# A nanobody interface with Dictyostelium glycoprotein 24A

## The starting design

The starting design was a 122-residue nanobody (VHH) modelled against glycoprotein 24A of Dictyostelium discoideum. All structures and shifts in binding described here were computed from predicted interfaces, and none was measured.

Target sequence: MVDLKITLVNEDGESTISGKGHPLPAPLIFPPIYIFRFTQYQTEGKLWDKNEFQIKSGKIEFDGEEYDIPESKGTWSKDDEENAIDVNLHLFRPPEKFFPKN

Starting nanobody: QVQLQESGGGLVQAGGSLRLSCAASGTIFRIILMGWYRQAPGKEREFVATIFNNGLAFYADSVKGRFTISRDNAKNTVYLQMNSLKPEDTAVYYCAVLVLIRGDNPRLKDYWGQGTQVTVSS

The predicted pose of the binder on its target:
Amino acid sequence: MVDLKITLVNEDGESTISGKGHPLPAPLIFPPIYIFRFTQYQTEGKLWDKNEFQIKSGKIEFDGEEYDIPESKGTWSKDDEENAIDVNLHLFRPPEKFFPKN
Amino acid sequence: QVQLQESGGGLVQAGGSLRLSCAASGTIFRIILMGWYRQAPGKEREFVATIFNNGLAFYADSVKGRFTISRDNAKNTVYLQMNSLKPEDTAVYYCAVLVLIRGDNPRLKDYWGQGTQVTVSS
């Protein structure tokens, strides 16, 4: 079952990760970092070959809604203990309509 | 629970250098970020630098080129090398970590150290 999909575009083309996902809002005092944890995931594209990447544009599909990702930077890491991936987006100037801050 | 202990603060003349250390201990969860924040008297706490578990680092504009953050994952320790110090860098420096709580409903939790004083004299 896929309930979260992130599409990222960089110099190498389009890449995606999809699966059972958990948007994890960062505490207010840290920089505006958006963390998405995926389990039962599938990845496509070359972006995932690197641990850090530039993002020209992208899209988040979650809970029937779609959110644009502006030009930004990101990282990812594998959690082998739970066989999960954490995708971290560093959005210095997030768009006005973006993932709700909790 | 996670406990953080900062060290390496002190008094230094402008243009000098200091290296701060912060060791995390206790029940260690998955640490996503480690970082440094500072608070000068009469001001709000401000971001200085953070480093992800993969080594990617971010800095406040006011410290770029002068400060370097690094981490030793085996020791759960983060460092802040502060060069070309200015009187404006005078503050209490706090170590912070952002941990991921695993499970069906994963969440983030932050932990903070007690702070270490850095004083830069002219």
């Amino acid at each position: 079952m896929v309930d979260l999909k992130i599409t990222l575009v960089n110099e190498d083309g389009e890449s995606t990760i999809s699966g059972k996902g958990h948007p994890l809002p960062a505490p207010l005092i840290f920089p505006p970092i958006y963390i998405f944890r995926f389990t039962q995931y599938q990845t496509e594209g070359k972006l995932w070959d690197k641990n850090e990447f530039q993002i020209k544009s992208g899209k988040i599909e979650f809970d029937g809604e779609e959110y644009d990702i502006p030009e930004s930077k990101g990282t990812w890491s594998k959690d082998d203990e739970e066989n999960a991936i954490d995708v971290n987006l560093h959005l210095f100037r997030p768009p006005e309509k973006f993932f709700p801050k909790n | 629970q996670v406990q953080l202990q900062e060290s390496g603060g002190g008094l230094v003349q402008a243009g000098g250098s200091l290296r701060l250390s912060c060791a995390a201990s206790g029940t260690i969860f998955r640490i996503i970020l480690m970082g440094w924040y500072r608070q000068a008297p009469g001001k709000e706490r401000e971001f200085v630098a953070t480093i992800f578990n993969n080594g990617l680092a971010f800095y406040a504009d006011s410290v770029k080129g002068r400060f370097t953050i690094s981490r030793d994952n085996a020791k759960n320790t983060v460092y802040l090398q502060m060069n070309s110090l200015k009187p404006e860098d005078t503050a209490v420096y706090y170590c912070a970590v952002l941990v991921l709580i695993r499970g069906d409903n994963p969440r983030l939790k932050d932990y903070w150290g007690q702070g270490t004083q850095v004083t830069v004299s002219s």

Residues are numbered sequentially along each chain, without an antibody numbering scheme.

The binder's framework residues Tyr37, Phe47 and Trp112 lay against a hydrophobic target loop containing Ile29, Phe30 and Pro31. CDR1 reached target Ile33, Ile35 and Asp86, while CDR2 covered the strands bearing Thr75, Asn88 and His90. CDR3 stretched from target Leu24 and Pro27, past Arg37, to the acidic Asp79, Glu81 and Glu82. Each round altered the best design so far, called the reference, and was compared with it.

## The CDR loops and the charged patch

Round 1 combined F52D/L108Y. Binder Phe52 had rested on target Ile33 and Asn88, and Leu108 on target Leu24 and Ile35. In the model, the pair rendered the binder far less sticky toward the target. No reliable pose emerged. Either a charge replacing the ring or added bulk at position 108 could have disrupted nonpolar packing.

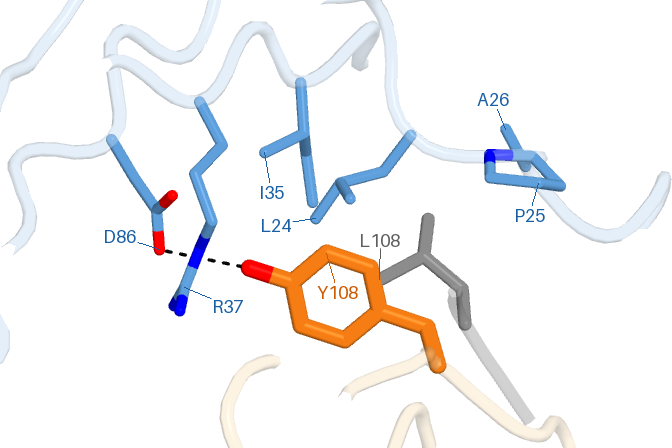
L108Y near target Leu24, Ile35 and Arg37, with the old side chain gray, the new one orange and target residues blue. Only one of the repeated predictions is pictured each time, with dashes for its possible hydrogen bonds; the text counts only contacts that most of the models share.

Round 2 introduced R30Y/K109S. Binder Arg30 had formed a salt bridge with target Asp86, hydrogen-bonded to Ser77 and touched Asp79, but lay near the like-charged Arg37. Lys109 had no stable contact. For this variant, the predicted strength of binding grew, and it became the reference. Tyr30 lay against target Asp79, while Ser109 remained free. Binder Ile32 gained target Asp86, and Asn54 gained hydrogen bonds to target Thr75 and the Trp76 backbone. Relief of repulsion from Arg37 may have outweighed the lost salt bridge.

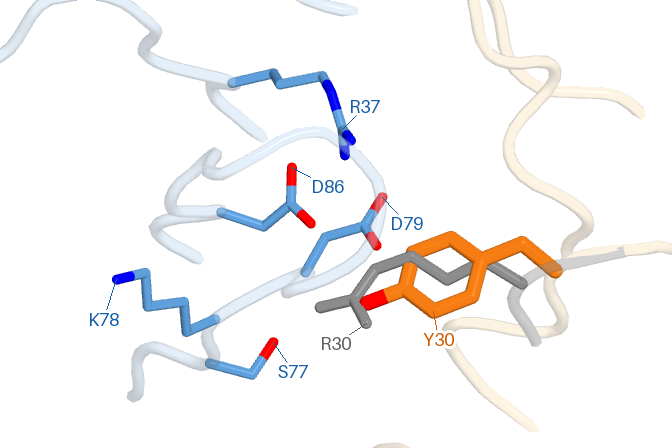
R30Y beside target Arg37, Ser77, Asp79 and Asp86.

Round 3 tested F58L/G103A. Binder Phe58 had leaned on target Lys73 and His90, and the Gly103 backbone had hydrogen-bonded to target Glu82. Following these changes, predicted binding was sharply reduced. The complex could not be placed with confidence. Leucine lacks the flat ring and alanine restricts the backbone, so either might have been responsible.

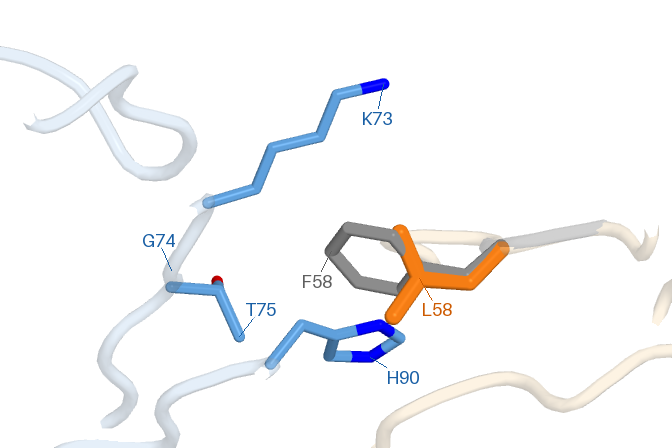
F58L, overlaid on the earlier pose, with target Lys73, Thr75 and His90.

In round 4, Y30F/P106F replaced the binder's tyrosine at target Asp79 and its proline against target His22 and Arg37. The result was much weaker predicted binding. Without a dependable pose, the missing hydroxyl could not be distinguished from the loss of a proline that may shape CDR3.

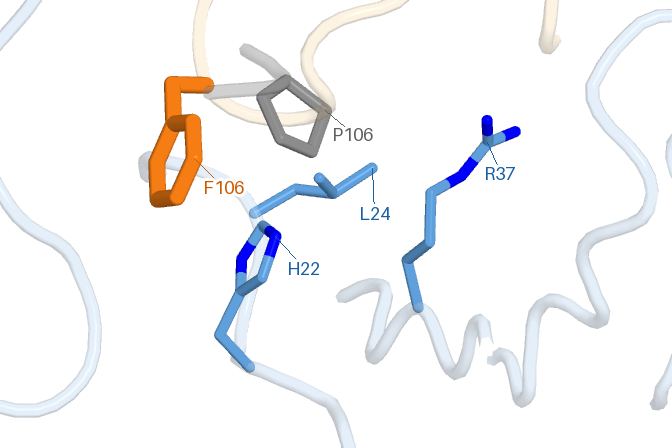
P106F near target His22, Leu24 and Arg37.

Round 5 paired L33F/F52R. Binder Leu33 had contacted target Phe30 and Ile33, and Phe52 had covered target Ile33, Thr75 and Asn88. Introducing the pair greatly decreased predicted affinity. The model found no convincing arrangement, perhaps because a bulkier residue and a charge both arrived beside target Ile33.

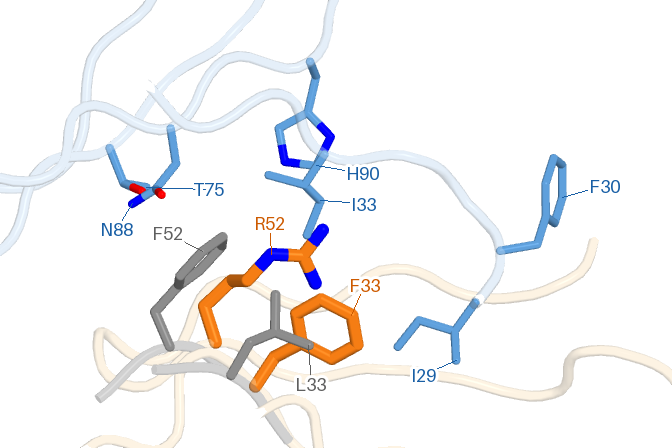
F52R and L33F around target Phe30, Ile33, Thr75 and Asn88.

Round 6 made L100T/R102Y. Binder Leu100 had lain on target Leu24 and Arg37. Arg102, though also near Arg37, had formed salt bridges with target Asp79 and Glu81. These changes left the modelled binder far less sticky. Its pose was uncertain, plausibly because CDR3 gave up nonpolar packing and charge pairing together.

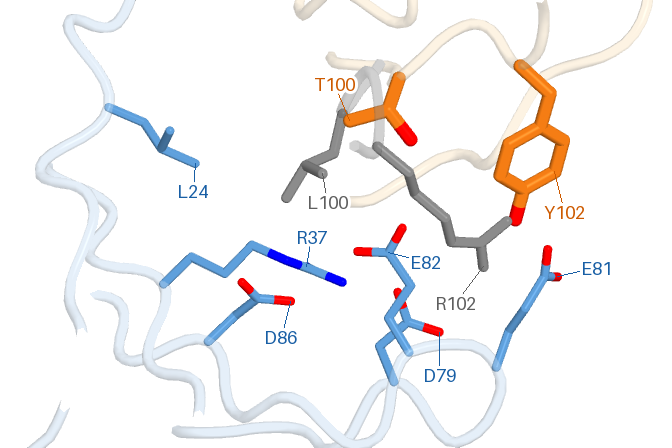
R102Y and L100T, overlaid on the earlier pose, with target Leu24, Arg37, Asp79 and Glu81.

## The strands under CDR2 and the hydrophobic loop

Round 7 introduced L56V/D110V. Binder Leu56 had touched target Glu52 and Thr75, while Asp110 had sat against target Pro27, Ile29 and Phe30. The computed strength of binding grew, and both changes were carried forward. Val56 kept the leucine's partners and added target Asn51, and Val110 rested on target Ile29. Removing a carboxylate from a hydrophobic loop was a plausible benefit, although neither change was tested alone.

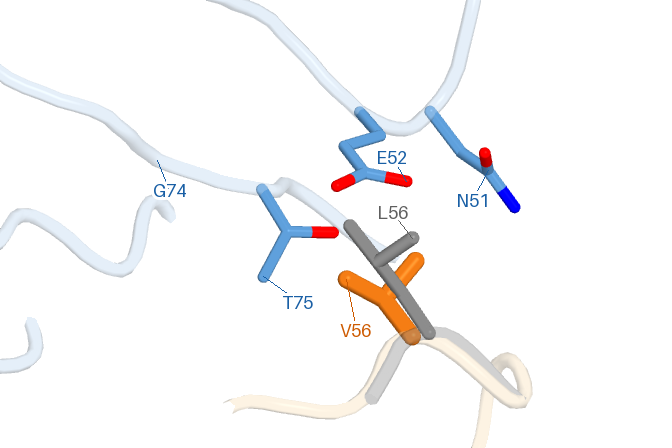
L56V among target Asn51, Glu52 and Thr75.

Round 8 combined F58L/R102N, removing the binder's ring at target Lys73 and His90 and its salt bridges to target Asp79 and Glu81. Afterward, predicted binding was greatly reduced. No trustworthy pose was obtained. Both positions had been altered in earlier unsuccessful pairs, which suggested that they mattered without isolating either.

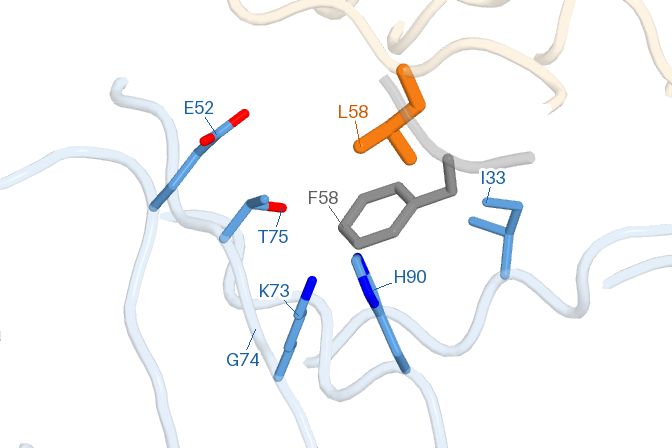
F58L near target Lys73, Gly74 and His90.

In round 9, F52E/L100S replaced binder Phe52, then on target Thr75 and Asn88, and Leu100, on target Leu24 and Arg37. The pair produced far weaker computed binding. The pose was unresolved, possibly because polar side chains could not replace the packing of these hydrophobic residues.

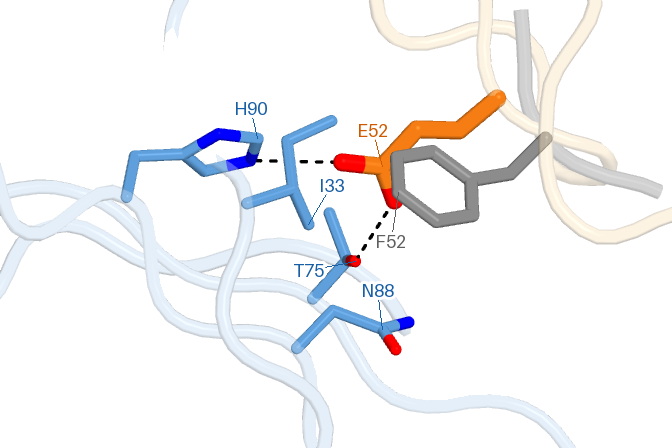
F52E near target Ile33, Thr75, Asn88 and His90.

Round 10 tested F52M/N53Q. Binder Phe52 had covered target Thr75 and Asn88, whereas Asn53 had only grazed target Ser77. Introducing these changes decreased predicted affinity. Met52 retained the ring's partners and Gln53 hydrogen-bonded to Ser77, so the contacts did not explain the decline.

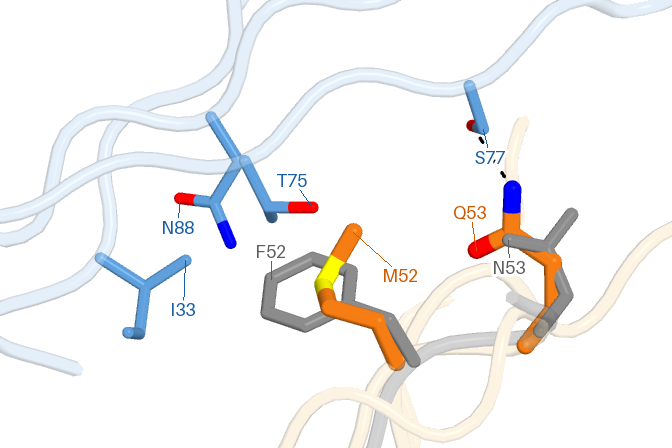
F52M and N53Q with target Thr75, Ser77 and Asn88.

Round 11 made Y30R/F52Y, restoring the binder's original arginine beside target Asp79 and adding a hydroxyl to the ring on target Thr75 and Asn88. This rendered the modelled binder less sticky. Arg30 recovered its salt bridge to target Asp86, along with its proximity to Arg37. Tyr52 hydrogen-bonded to target Asn88 and His90 but left Thr75. Contacts gained in round 2, binder Ile32 with Asp86 and the Asn54 bond to Thr75, disappeared. The new polar bonds apparently did not compensate.

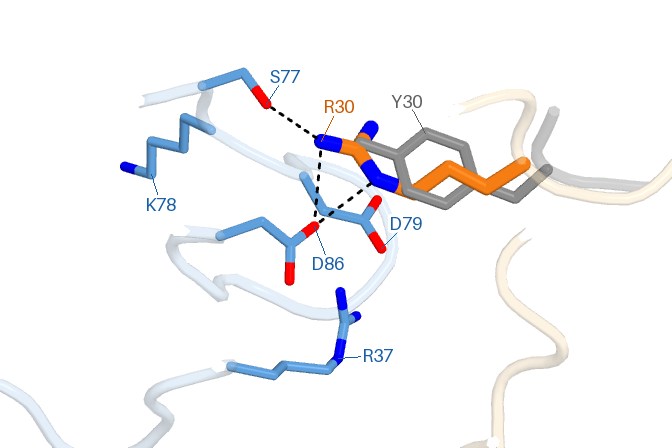
Y30R beside target Arg37, Ser77, Asp79 and Asp86.

## CDR3 and neighboring contacts

Round 12 paired A96I/L100E. Binder Ala96 had brushed target Ile29, and Leu100 had rested on target Leu24 and Arg37. For this variant, the predicted strength of binding shrank. Ile96 made no lasting contact. Glu100 formed a salt bridge with Arg37 but approached target Asp79 and Glu82. The pose shifted, with binder Ile32 losing target Ile35 and Asp86. Lost packing, compounded by repulsion, may have cost more than the bridge supplied.

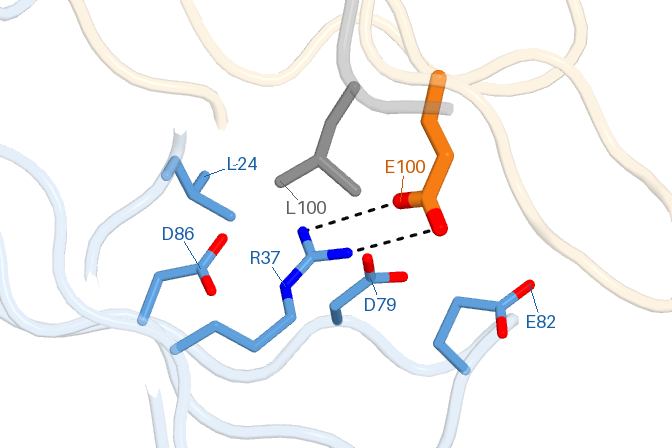
L100E among target Leu24, Arg37, Asp79 and Glu82.

Round 13 tested L98V/R107I at binder positions that had only skimmed target Ile35 and Leu24, respectively. Following these changes, predicted binding was essentially unaltered, and the reference was retained. Val98 settled on target Ile29, while Ile107 remained marginal at Leu24. Neither original side chain seemed to contribute much.

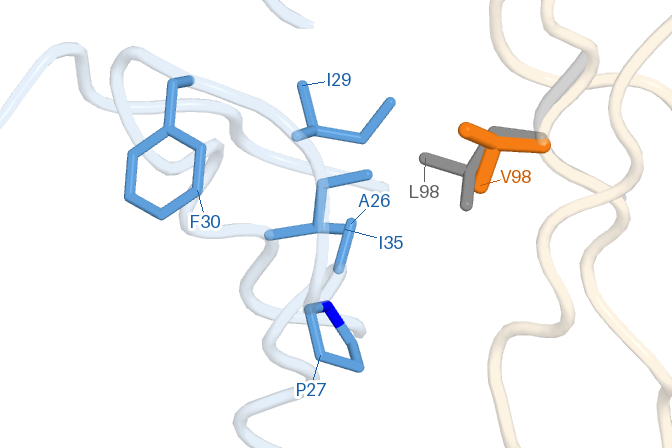
L98V near target Pro27, Ile29 and Ile35.

Round 14 combined F52D/G103S, altering the binder's ring on target Thr75 and Asn88 and the glycine whose backbone bonded to target Glu82. The outcome was weaker predicted binding. Asp52 hydrogen-bonded to Thr75, but binder Asn54 lost its own bond there, and Ser103 scarcely reached Glu82. Every replacement of Phe52 had now accompanied a decline, suggesting a preference for the unsubstituted ring, though each came with a second change.

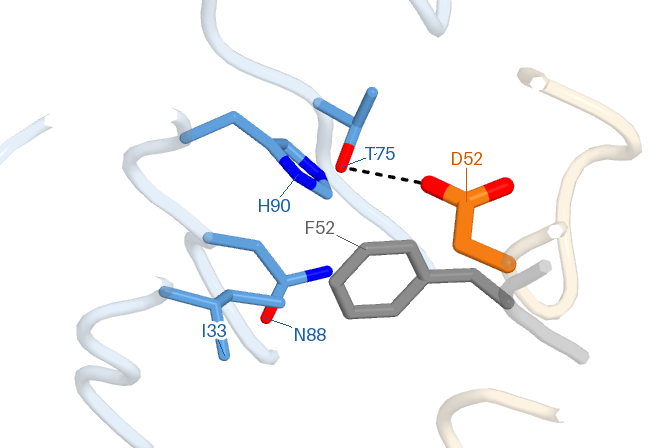
F52D near target Thr75, Asn88 and His90.

Round 15 made I32V/D104N. Binder Ile32 had contacted target Ile35 and Asp86, and Asp104 had grazed target His22. Introducing the pair left computed affinity about the same, and it was not adopted. Val32 kept Ile35 but not Asp86, and Asn104 stayed peripheral, so the Asp86 contact appeared dispensable.

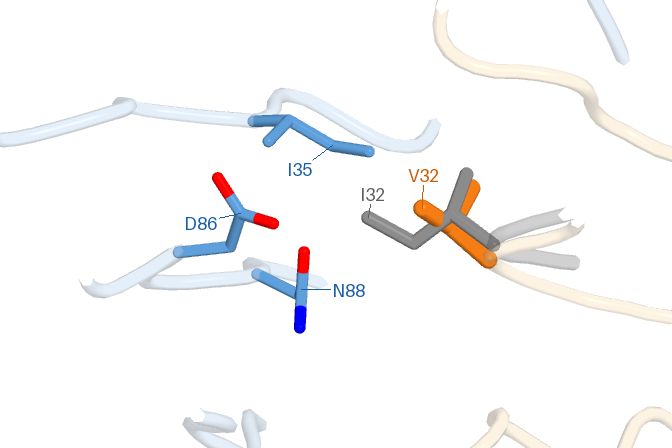
I32V with target Ile35, Asp86 and Asn88.

Round 16 introduced N54I/L100P. Binder Asn54 had hydrogen-bonded to target Thr75 and the Trp76 backbone, and Leu100 had lain on target Leu24 and Arg37. In the model, the binder became much less sticky. Ile54 touched target Asn51, Thr75 and Ser77 without those bonds, and Pro100 hardly reached Arg37. Binder Phe52 and Val56 also lost Thr75. Both loops seemed to lose support, despite new polar contacts at target Asp86 and Glu82.

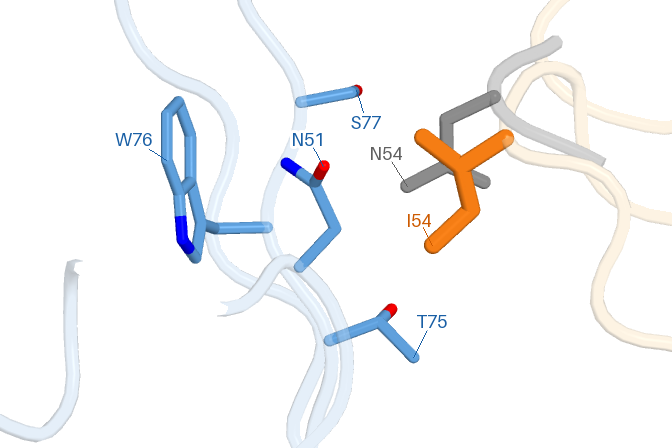
N54I beside target Asn51, Thr75, Trp76 and Ser77.

Round 17 tested P106L/V110Q. Binder Pro106 had nestled against target His22, Leu24 and Arg37, and Val110 against target Ile29. The predicted strength of binding shrank steeply. Leu106 only brushed Arg37, and Gln110 moved to target Leu28. Binder Arg102 gained a salt bridge to target Glu82, but Gly103 lost its bond there and Leu100 lost Leu24. The proline may have held CDR3 in shape, and a polar residue may suit position 110 poorly.

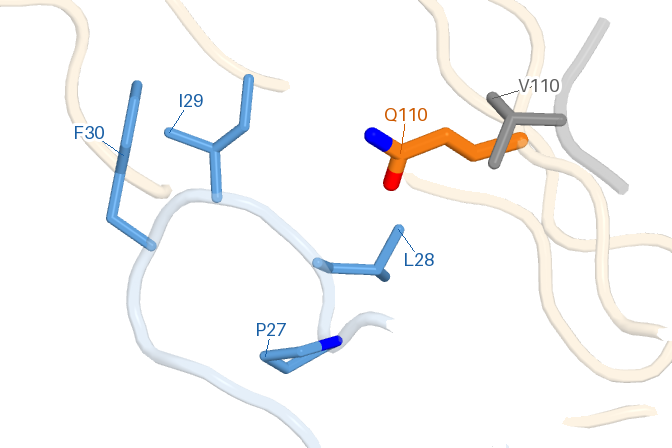
V110Q near target Pro27, Leu28, Ile29 and Phe30.

## CDR1 and CDR2 at the strands and loop

Round 18 combined Y30R/L98V. Binder Tyr30 had rested on target Asp79, and Leu98 had lightly touched target Ile35. Following the changes, predicted binding was reduced. Arg30 formed a salt bridge with Asp79, Val98 grazed target Ile29, and binder Leu100 lost target Leu24. Since L98V had been tolerated in round 13, the arginine was the likelier cause. It was not seen near target Arg37 here, so repulsion alone could not explain the preference for tyrosine.

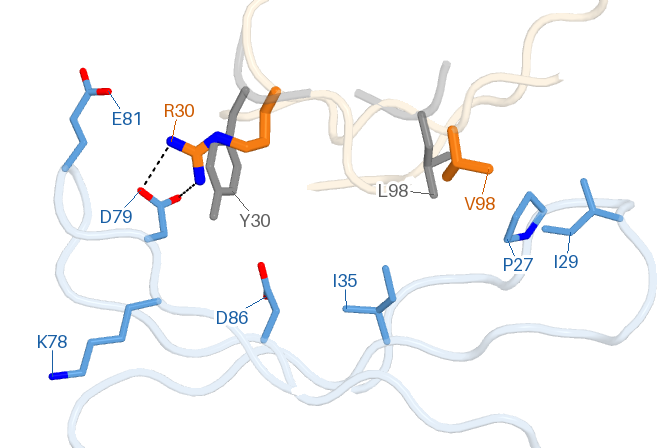
Y30R and L98V with target Ile29, Ile35, Asp79 and Asp86.

Round 19 paired T50R/F58Y. Binder Thr50 had no persistent contact in the reference, and Phe58 had leaned on target Lys73 and His90. The pair produced tighter predicted binding and was kept. Arg50 hydrogen-bonded to the backbone of target Phe30 and Pro31 and lay against Pro31. Tyr58 preserved the ring's contacts while bonding to the target Gly74 backbone, and binder Phe52 gained His90. Both changes probably satisfied exposed backbone groups without sacrificing packing, though their shares could not be separated.

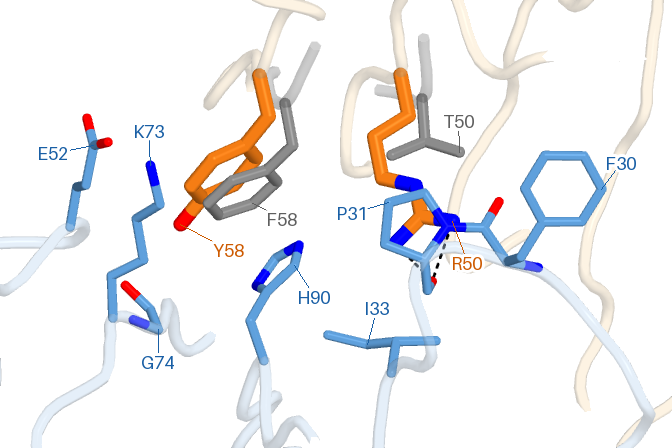
F58Y and T50R with target Phe30, Pro31, Lys73, Gly74 and His90.

## The interface as a whole

The round 19 design, R30Y/T50R/L56V/F58Y/K109S/D110V, was the best overall. It was predicted to bind far better than the starting design, with a confidently modelled interface.

Final nanobody: QVQLQESGGGLVQAGGSLRLSCAASGTIFYIILMGWYRQAPGKEREFVARIFNNGVAYYADSVKGRFTISRDNAKNTVYLQMNSLKPEDTAVYYCAVLVLIRGDNPRLSVYWGQGTQVTVSS

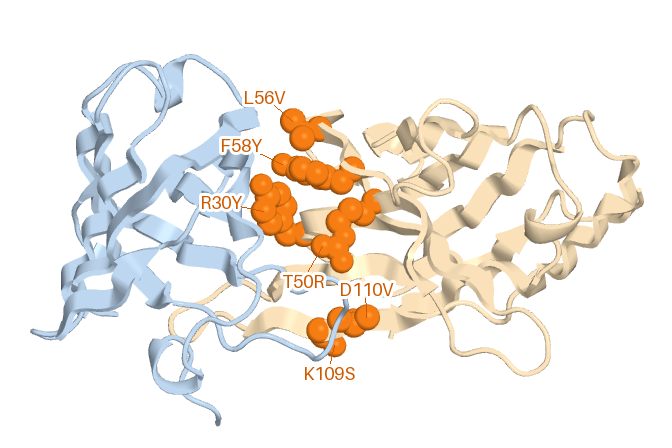
The final complex, with the target pale blue, the binder pale orange and side chains that differ from the start as orange spheres.

Because changes came in pairs, preferences at single positions remain inferences. Over the target's strands, the predictions favored phenylalanine at binder position 52, tyrosine at 58, a compact valine at 56 and a hydrogen-bonding asparagine at 54. At the target's hydrophobic loop, they favored valine at 110 and an arginine at 50 that reached the backbone, alongside the framework's untested Tyr37 and Phe47.

Around target Arg37 and the acidic patch, the preferred binder residues were Tyr30, Leu100, Arg102, Gly103 and Pro106, combining packing, charge pairing and, probably, loop shape. Positions 32, 98, 104 and 107 tolerated the changes tried.

The predictions argued against replacing Phe52, Leu100 or Pro106, removing the ring at 58 or the charge at 102, and returning arginine to position 30. New hydrogen bonds and salt bridges tended to accompany better predicted binding when existing packing was preserved, and worse when it was given up.